Redesigning a minibinder against a Bacillus acyl carrier protein

A serine at the start of a helix, where acyl carrier proteins typically carry their phosphopantetheine arm, marks the site on this acyl carrier protein from the Bacillus cereus group. The binder is a helical protein of 94 residues. Nothing here is measured in a lab: every structure and every effect comes from computation.

Target sequence: MNTICSREEIIEKVKEILCSCIPEHIPKEQLTIESELQKLGITSLRYVKIITEIEEAFDFEFNDEDLVLGKFKTINCLILYIEEKVSSI

Starting binder: MKDEEIEKKLKNLKEAFNKILKIAGEPIKPKNKEKKKEIKDIEIILEKYFDVYDKDLKFILEHSEDKEIKKEILKDLRELKRLLKRFIDLIEEN

Here is the predicted structure of the unmutated complex.
Amino acid sequence: MNTICSREEIIEKVKEILCSCIPEHIPKEQLTIESELQKLGITSLRYVKIITEIEEAFDFEFNDEDLVLGKFKTINCLILYIEEKVSSI
Amino acid sequence: MKDEEIEKKLKNLKEAFNKILKIAGEPIKPKNKEKKKEIKDIEIILEKYFDVYDKDLKFILEHSEDKEIKKEILKDLRELKRLLKRFIDLIEEN
Repeated sequence: MNTICSREEIIEKVKEILCSCIPEHIPKEQLTIESELQKLGITSLRYVKIITEIEEAFDFEFNDEDLVLGKFKTINCLILYIEEKVSSI
Repeated sequence: MKDEEIEKKLKNLKEAFNKILKIAGEPIKPKNKEKKKEIKDIEIILEKYFDVYDKDLKFILEHSEDKEIKKEILKDLRELKRLLKRFIDLIEEN
């Protein structure tokens, strides 16, 4: 069943995506929802990959203006965005 | 804000956009052992152009009051996202 994930499941999946895309091999346990995306060393190419993997994982598309790296300050900003998108399906 | 600086950033942004399109839009050569090195080199080049692109994009979005310019560069960003997805898919197929 392609049911909407709980908040905790969304957080875990986003952390997995971030860890796989960040070149410094940050352990998933060190990431919290308060972690700042700009401090994780994400390049623009990596950010586009992260966005694309989130879109595929949760079956939605980001709005054009939300594709910019600085749009989401923390992981929590991504989580809230994803929750809003999946709840509207 | 400084209109001249914005115009210079727009020109640089467009040049970077066109270079990314040319590099990532080309078909990947037939499979061989050297293909992994070629793909790695292409990824490194793309990251350099995306870094420059990202800085100029952020500057324009933060400082320009021209909504049509912002709309145009955001459309370009979405096209780059589609191009990158095709590039990643091609890398994973090989």

The serine is the target's S44. Binder helix 2 lies against it and its neighbors L45 and R46, while helix 3 runs from the target's K49 past V48 and L67 to the acidic D64 and E65. Each trial mutates the running best, initially the starting binder.

The first trial is L74->R/K81->R. Binder L74 rests against target D64 and E65, and K81 lies on target V48 and L67 while pairing with E55. The variant underperforms in silico and has no reliable placement on the target. Arginine might seem suited to the nearby acids, but its bulky charged end may fit poorly at either position.

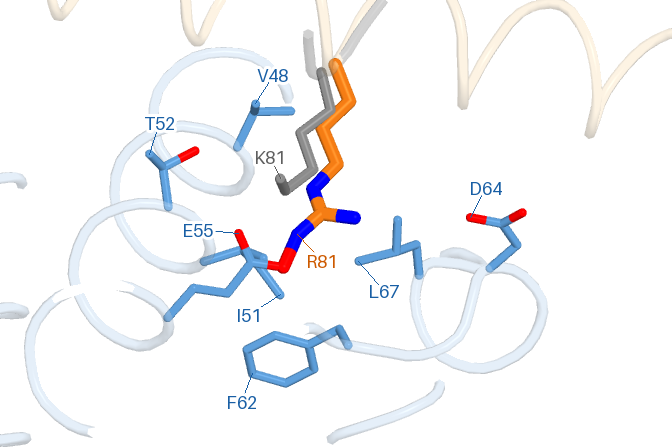
K81->R near target V48, E55 and L67, with the old side chain gray, the new one orange and target residues blue. Each close-up shows one of several predicted models, with close polar atoms joined by dashes; the text follows the consensus of the predictions, so the two can differ.

Next comes E43->A/R78->Y. Binder E43 forms a salt bridge with target R46; R78 forms one with target D64, hydrogen bonds to the F62 backbone and touches L67. Predicted binding is weaker, and the docking becomes uncertain. Both mutations remove a charge pair, so either could be responsible.

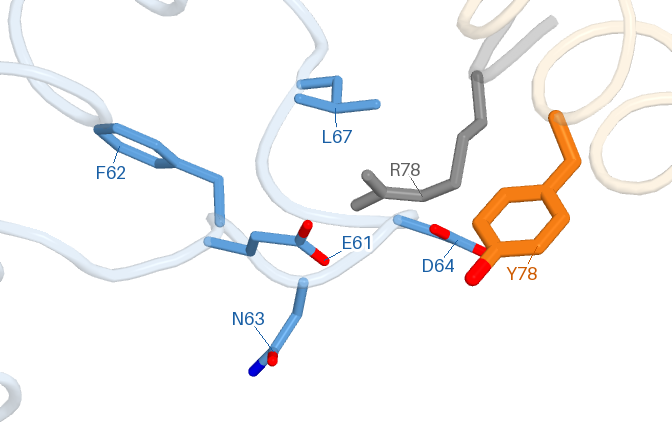
R78->Y, overlaid on the earlier design's pose, near target F62, D64 and L67.

L74->Y/R78->F puts aromatic rings at both binder positions that touch target D64. The pair is expected to hurt, and no dependable complex emerges. Rings probably suit this acidic patch poorly, and phenylalanine cannot replace arginine's charge or hydrogen bond.

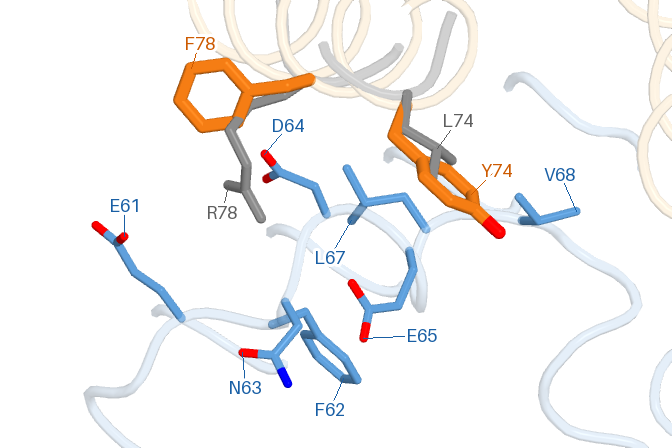
R78->F and L74->Y near target F62, D64, E65 and L67.

On helix 2, L46->E/F50->I changes a binder leucine that grazes target L45 and a phenylalanine that covers S44 and L45. Predicted affinity is lower, with the binder's position unresolved. A charge beside the target's leucine could be costly, as could a shorter, branched side chain over it.

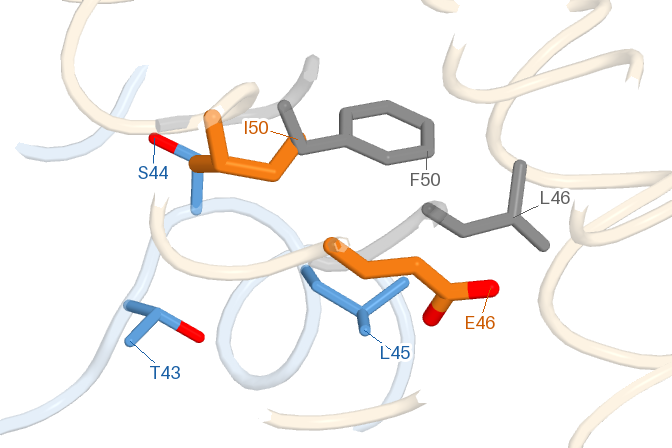
F50->I and L46->E near target T43, S44 and L45.

I88->F alters a binder residue on helix 3 that touches only target K49. It outperforms the starting binder in silico by a wide margin and becomes the running best. The ring keeps K49 and also reaches target L45, although binder L84 loses touch with V48. A broad, flat side chain apparently spans the leucine and the lysine's aliphatic stem as isoleucine cannot.

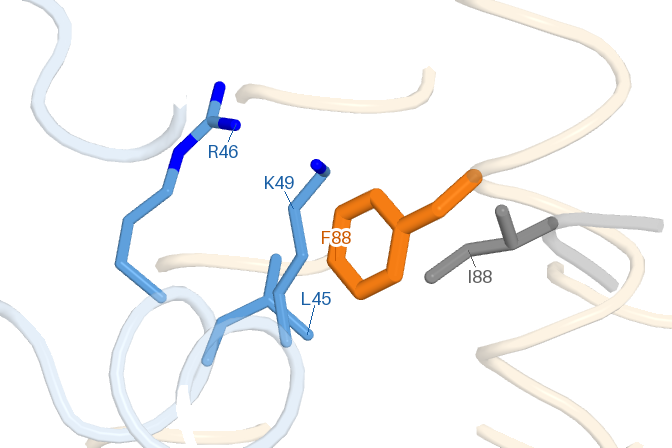
I88->F near target L45, R46 and K49.

F50->L trims the binder ring that now lies over target S44, L45 and V48. Predicted binding is essentially unchanged, so the running best keeps F50. Leucine touches only L45, and the hydrogen bond to target S44 passes from binder D54 to D51. Binder E47 trades its salt bridge with target R46 for a hydrogen bond to the L45 backbone. Gains and losses seem to cancel.

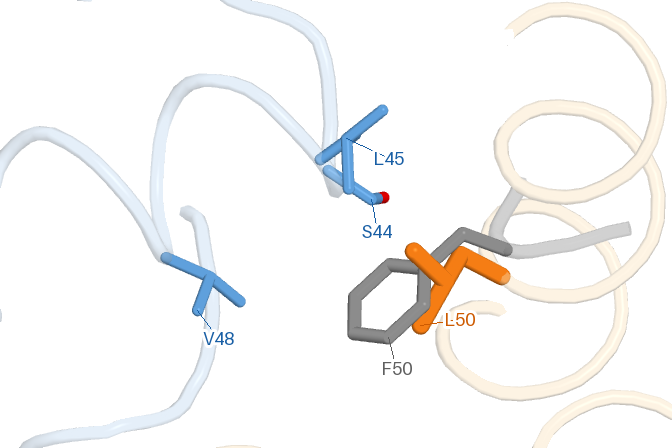
F50->L near target S44, L45 and V48.

F88->L replaces the binder ring bridging target L45 and K49. This is predicted to weaken binding sharply. Leucine, like the original isoleucine, reaches only K49, and binder E47 loses a hydrogen bond to target T43. Hydrophobicity alone seems insufficient here; the side chain must also extend to L45.

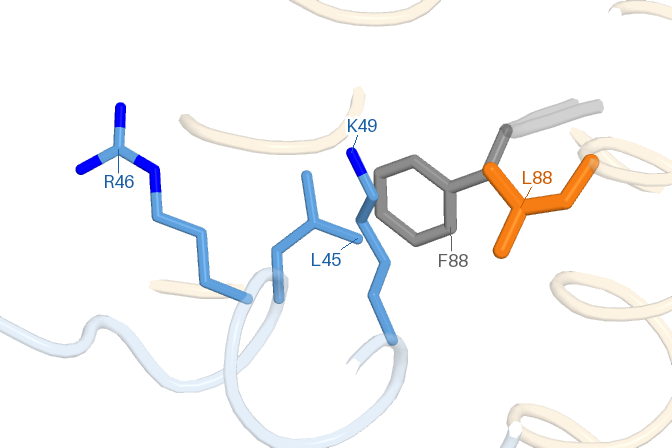
F88->L near target L45, R46 and K49.

In E79->Q/K81->V, binder E79 has no lasting target contact, while K81 lies across target V48, I51, T52 and L67 and pairs with E55. Predicted affinity is higher, and both mutations are carried forward. Valine keeps V48 and L67, binder R78 takes over the salt bridge with E55, and binder R82 pairs with target E61. A compact nonpolar residue may suit this spot while freeing E55 for the arginine, though Q79 could contribute without touching the target.

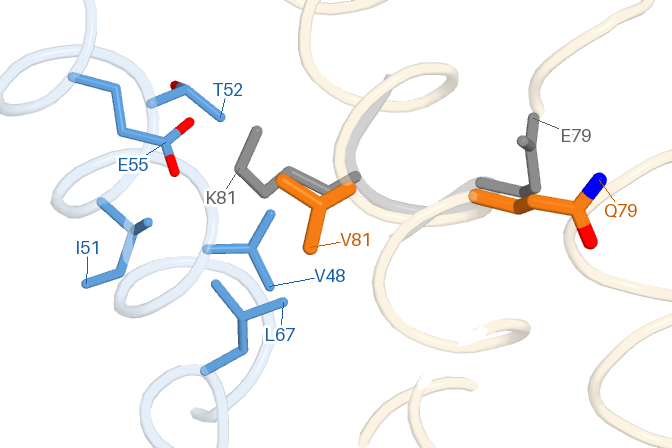
K81->V and E79->Q, shown with target V48, I51, T52, E55 and L67.

F50->E/R82->K changes the binder ring on target S44 and V48 and the arginine paired with target E61. The variant underperforms badly in silico and cannot be placed with confidence. Since lysine preserves the charge at 82, a carboxylate against the hydrophobic patch is the likelier culprit, though neither mutation is tested alone.

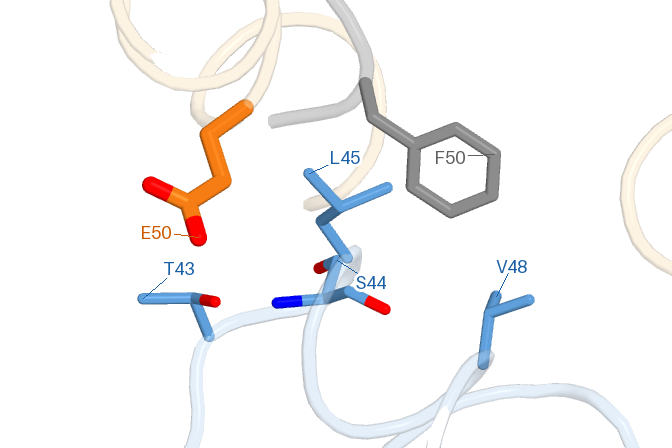
F50->E, overlaid on the earlier design's pose, near target S44, L45 and V48.

With R78->M/F88->P, both ends of the helix 3 interface change. Binder R78 pairs with target E55 and D64 and bonds to the F62 backbone, and F88 covers target L45 and K49. Predicted binding is much weaker, with no trustworthy arrangement. Methionine cannot make those polar interactions, and proline both removes the ring and probably distorts the helix.

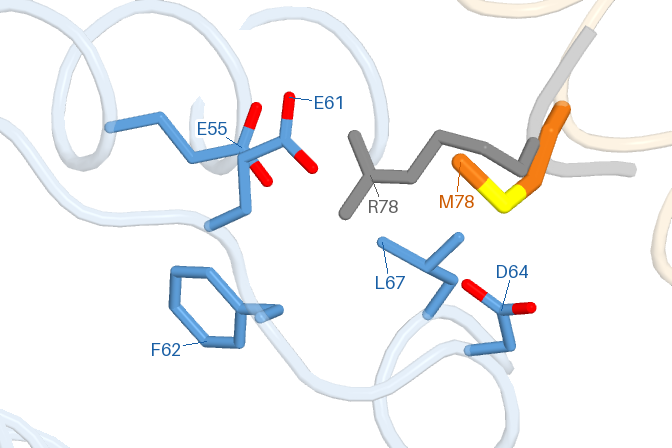
R78->M, overlaid on the earlier design's pose, near target E55, F62 and D64.

F50->L/D54->N alters the binder ring on target S44 and V48 together with the aspartate hydrogen bonded to S44. The combination is predicted to strengthen binding and becomes the running best. L50 sits on target S44 and L45, and N54 keeps the hydrogen bond. Binder E43 and L46 now touch L45, and E47 bonds to the S44 backbone, suggesting that helix 2 seats more closely. Leucine alone was neutral on an earlier design, so the gain may come from the uncharged amide, the pairing or the changed background.

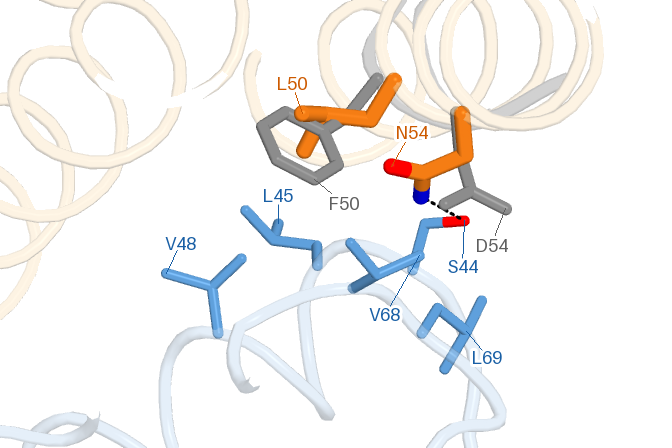
F50->L and D54->N near target S44, L45, V48 and V68.

E43->A/L61->I changes a binder glutamate that touches target L45 and pairs with R46, plus a leucine that just brushes target V68. In silico it underperforms. Alanine has no salt bridge and hardly reaches L45, binder L46 also comes off L45, and I61 makes no lasting contact, although binder L57 picks up V68. The loosening around L45 and R46 plausibly explains the decline.

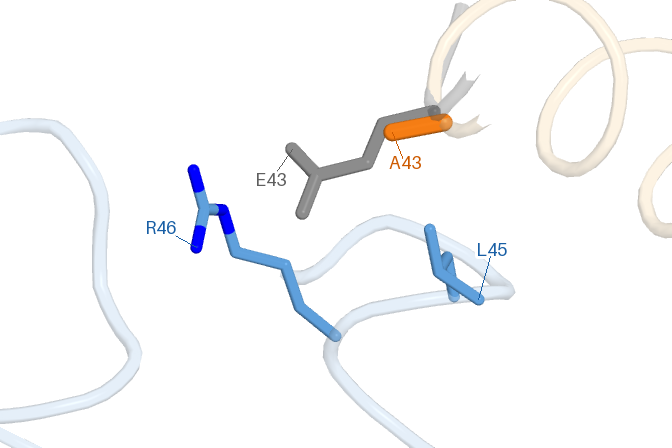
E43->A near target L45 and R46.

E43->D/R78->F shortens the binder's partner for target R46 and replaces its partner for target E55 and D64. This is expected to hurt severely, and the complex is left ill-defined. Aspartate may fall short of R46, but losing the arginine is at least as suspect, given the other variants at 78.

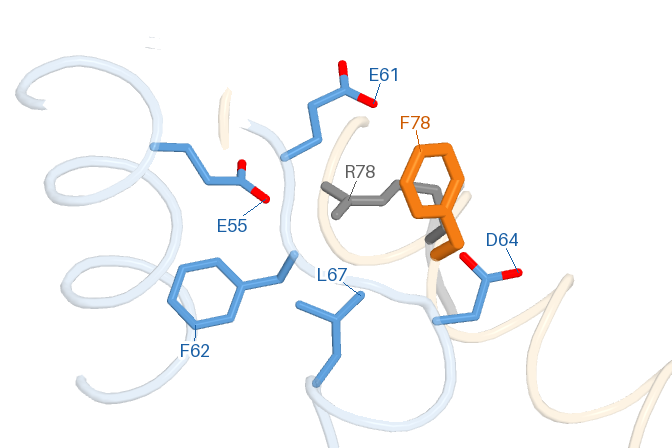
R78->F near target E55, E61, F62, D64 and L67.

E92->D shortens a binder acid that pairs with target K49 and sits near the like-charged E53. Predicted affinity holds about level, and the running best keeps E92. Aspartate retains both the salt bridge and the unfavorable neighbor, so length seems to matter little here.

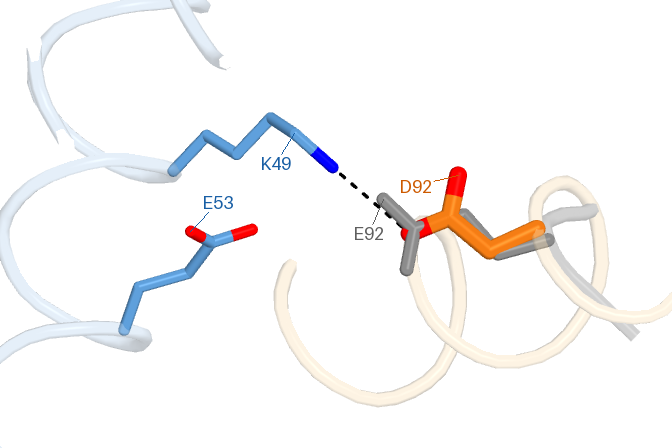
E92->D near target K49 and E53.

L74->K/V81->K places lysines where binder L74 meets target D64 and E65 and V81 meets target V48 and L67. Predicted binding is far weaker. K74 scarcely reaches the acids, while K81 pairs with E55 but leaves V48. Binder K58 also loses target V68 and L69, and binder L46 loses L45. The added salt bridge apparently cannot make up for the poorer packing.

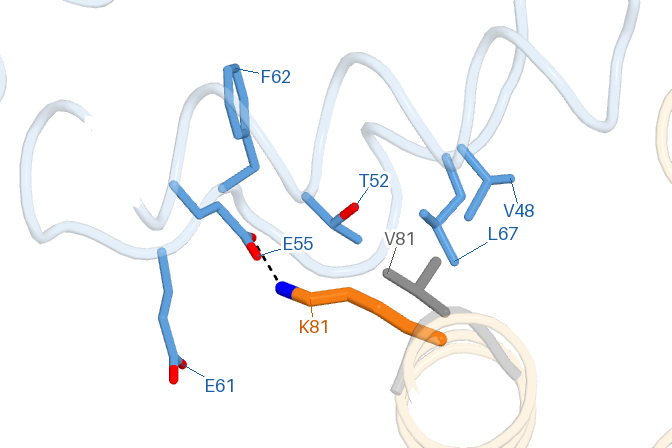
V81->K near target V48, T52, E55 and L67.

R86->P changes a helix 3 residue of the binder with no persistent target contact. It is predicted to weaken binding. Proline makes no contact either, but binder L84 slips off target L45. A proline within the helix probably disturbs the backbone that positions the interface side chains.

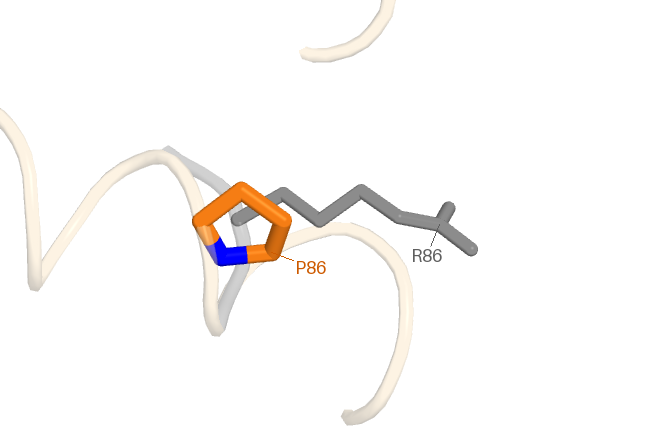
R86->P, with no target residue close enough to be drawn.

In E47->W/R82->W, binder E47 hydrogen bonds to target T43 and the backbone of S44 and L45, while R82 pairs with target E61. Predicted affinity is much lower. W47 merely leans on T43, W82 hardly meets E61, and binder N54 loses its bond to S44. Backbone NH groups exposed at the start of a helix welcome a carboxylate, and tryptophan's bulk is probably no substitute.

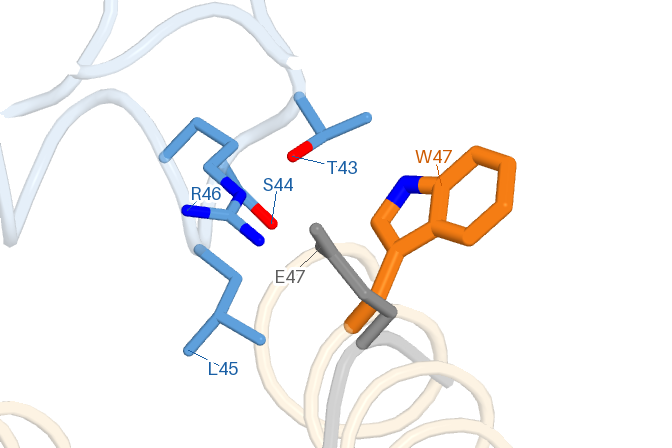
E47->W near target T43, S44, L45 and R46.

L77->A/L84->K changes the binder leucines covering target L67 and V68, and L45 and V48, respectively. The variant underperforms heavily in silico, and no convincing bound arrangement is found. Alanine likely leaves a gap, while lysine brings a charge onto a nonpolar surface; their shares cannot be separated.

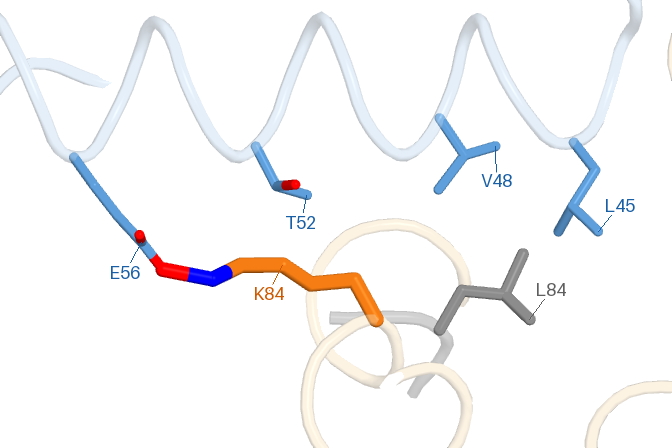
L84->K near target L45, V48, T52 and E56.

The best design overall carries F50->L/D54->N/E79->Q/K81->V/I88->F. It far outperforms the starting binder in silico, and its interface is confidently predicted.

Final binder: MKDEEIEKKLKNLKEAFNKILKIAGEPIKPKNKEKKKEIKDIEIILEKYLDVYNKDLKFILEHSEDKEIKKEILKDLRQLVRLLKRFFDLIEEN

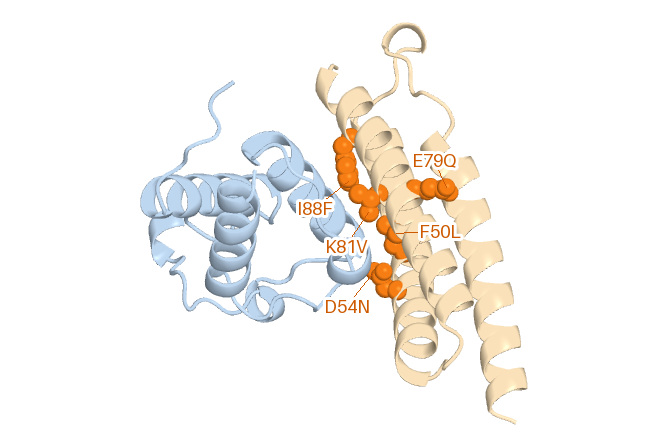
The final complex, with the target pale blue, the binder pale orange and side chains that differ from the start as orange spheres.

For this target, the predictions favor nonpolar cover over its L45, V48, L67 and V68, with polar partners around the edge. The clearest preference is an aromatic ring at binder position 88, spanning target L45 and K49. Support for the rest comes mostly from paired mutations: a compact valine at binder 81, leucines at 46, 74, 77 and 84, and leucine or phenylalanine at 50.

Around the target's serine, the predictions favor binder E47 against the start of the helix, hydrogen bonding to S44 from D51 and N54, and E43 opposite target R46. The target's acidic patch is best met by binder R78, reaching E55, D64 and the F62 backbone, with R82 opposite E61. Either acid serves at binder 92. The changes they disfavor are new charges on the nonpolar patch, lysine or arginine at 74 and 81, uncharged replacements for R78, tryptophans in place of the polar partners, and proline within helix 3.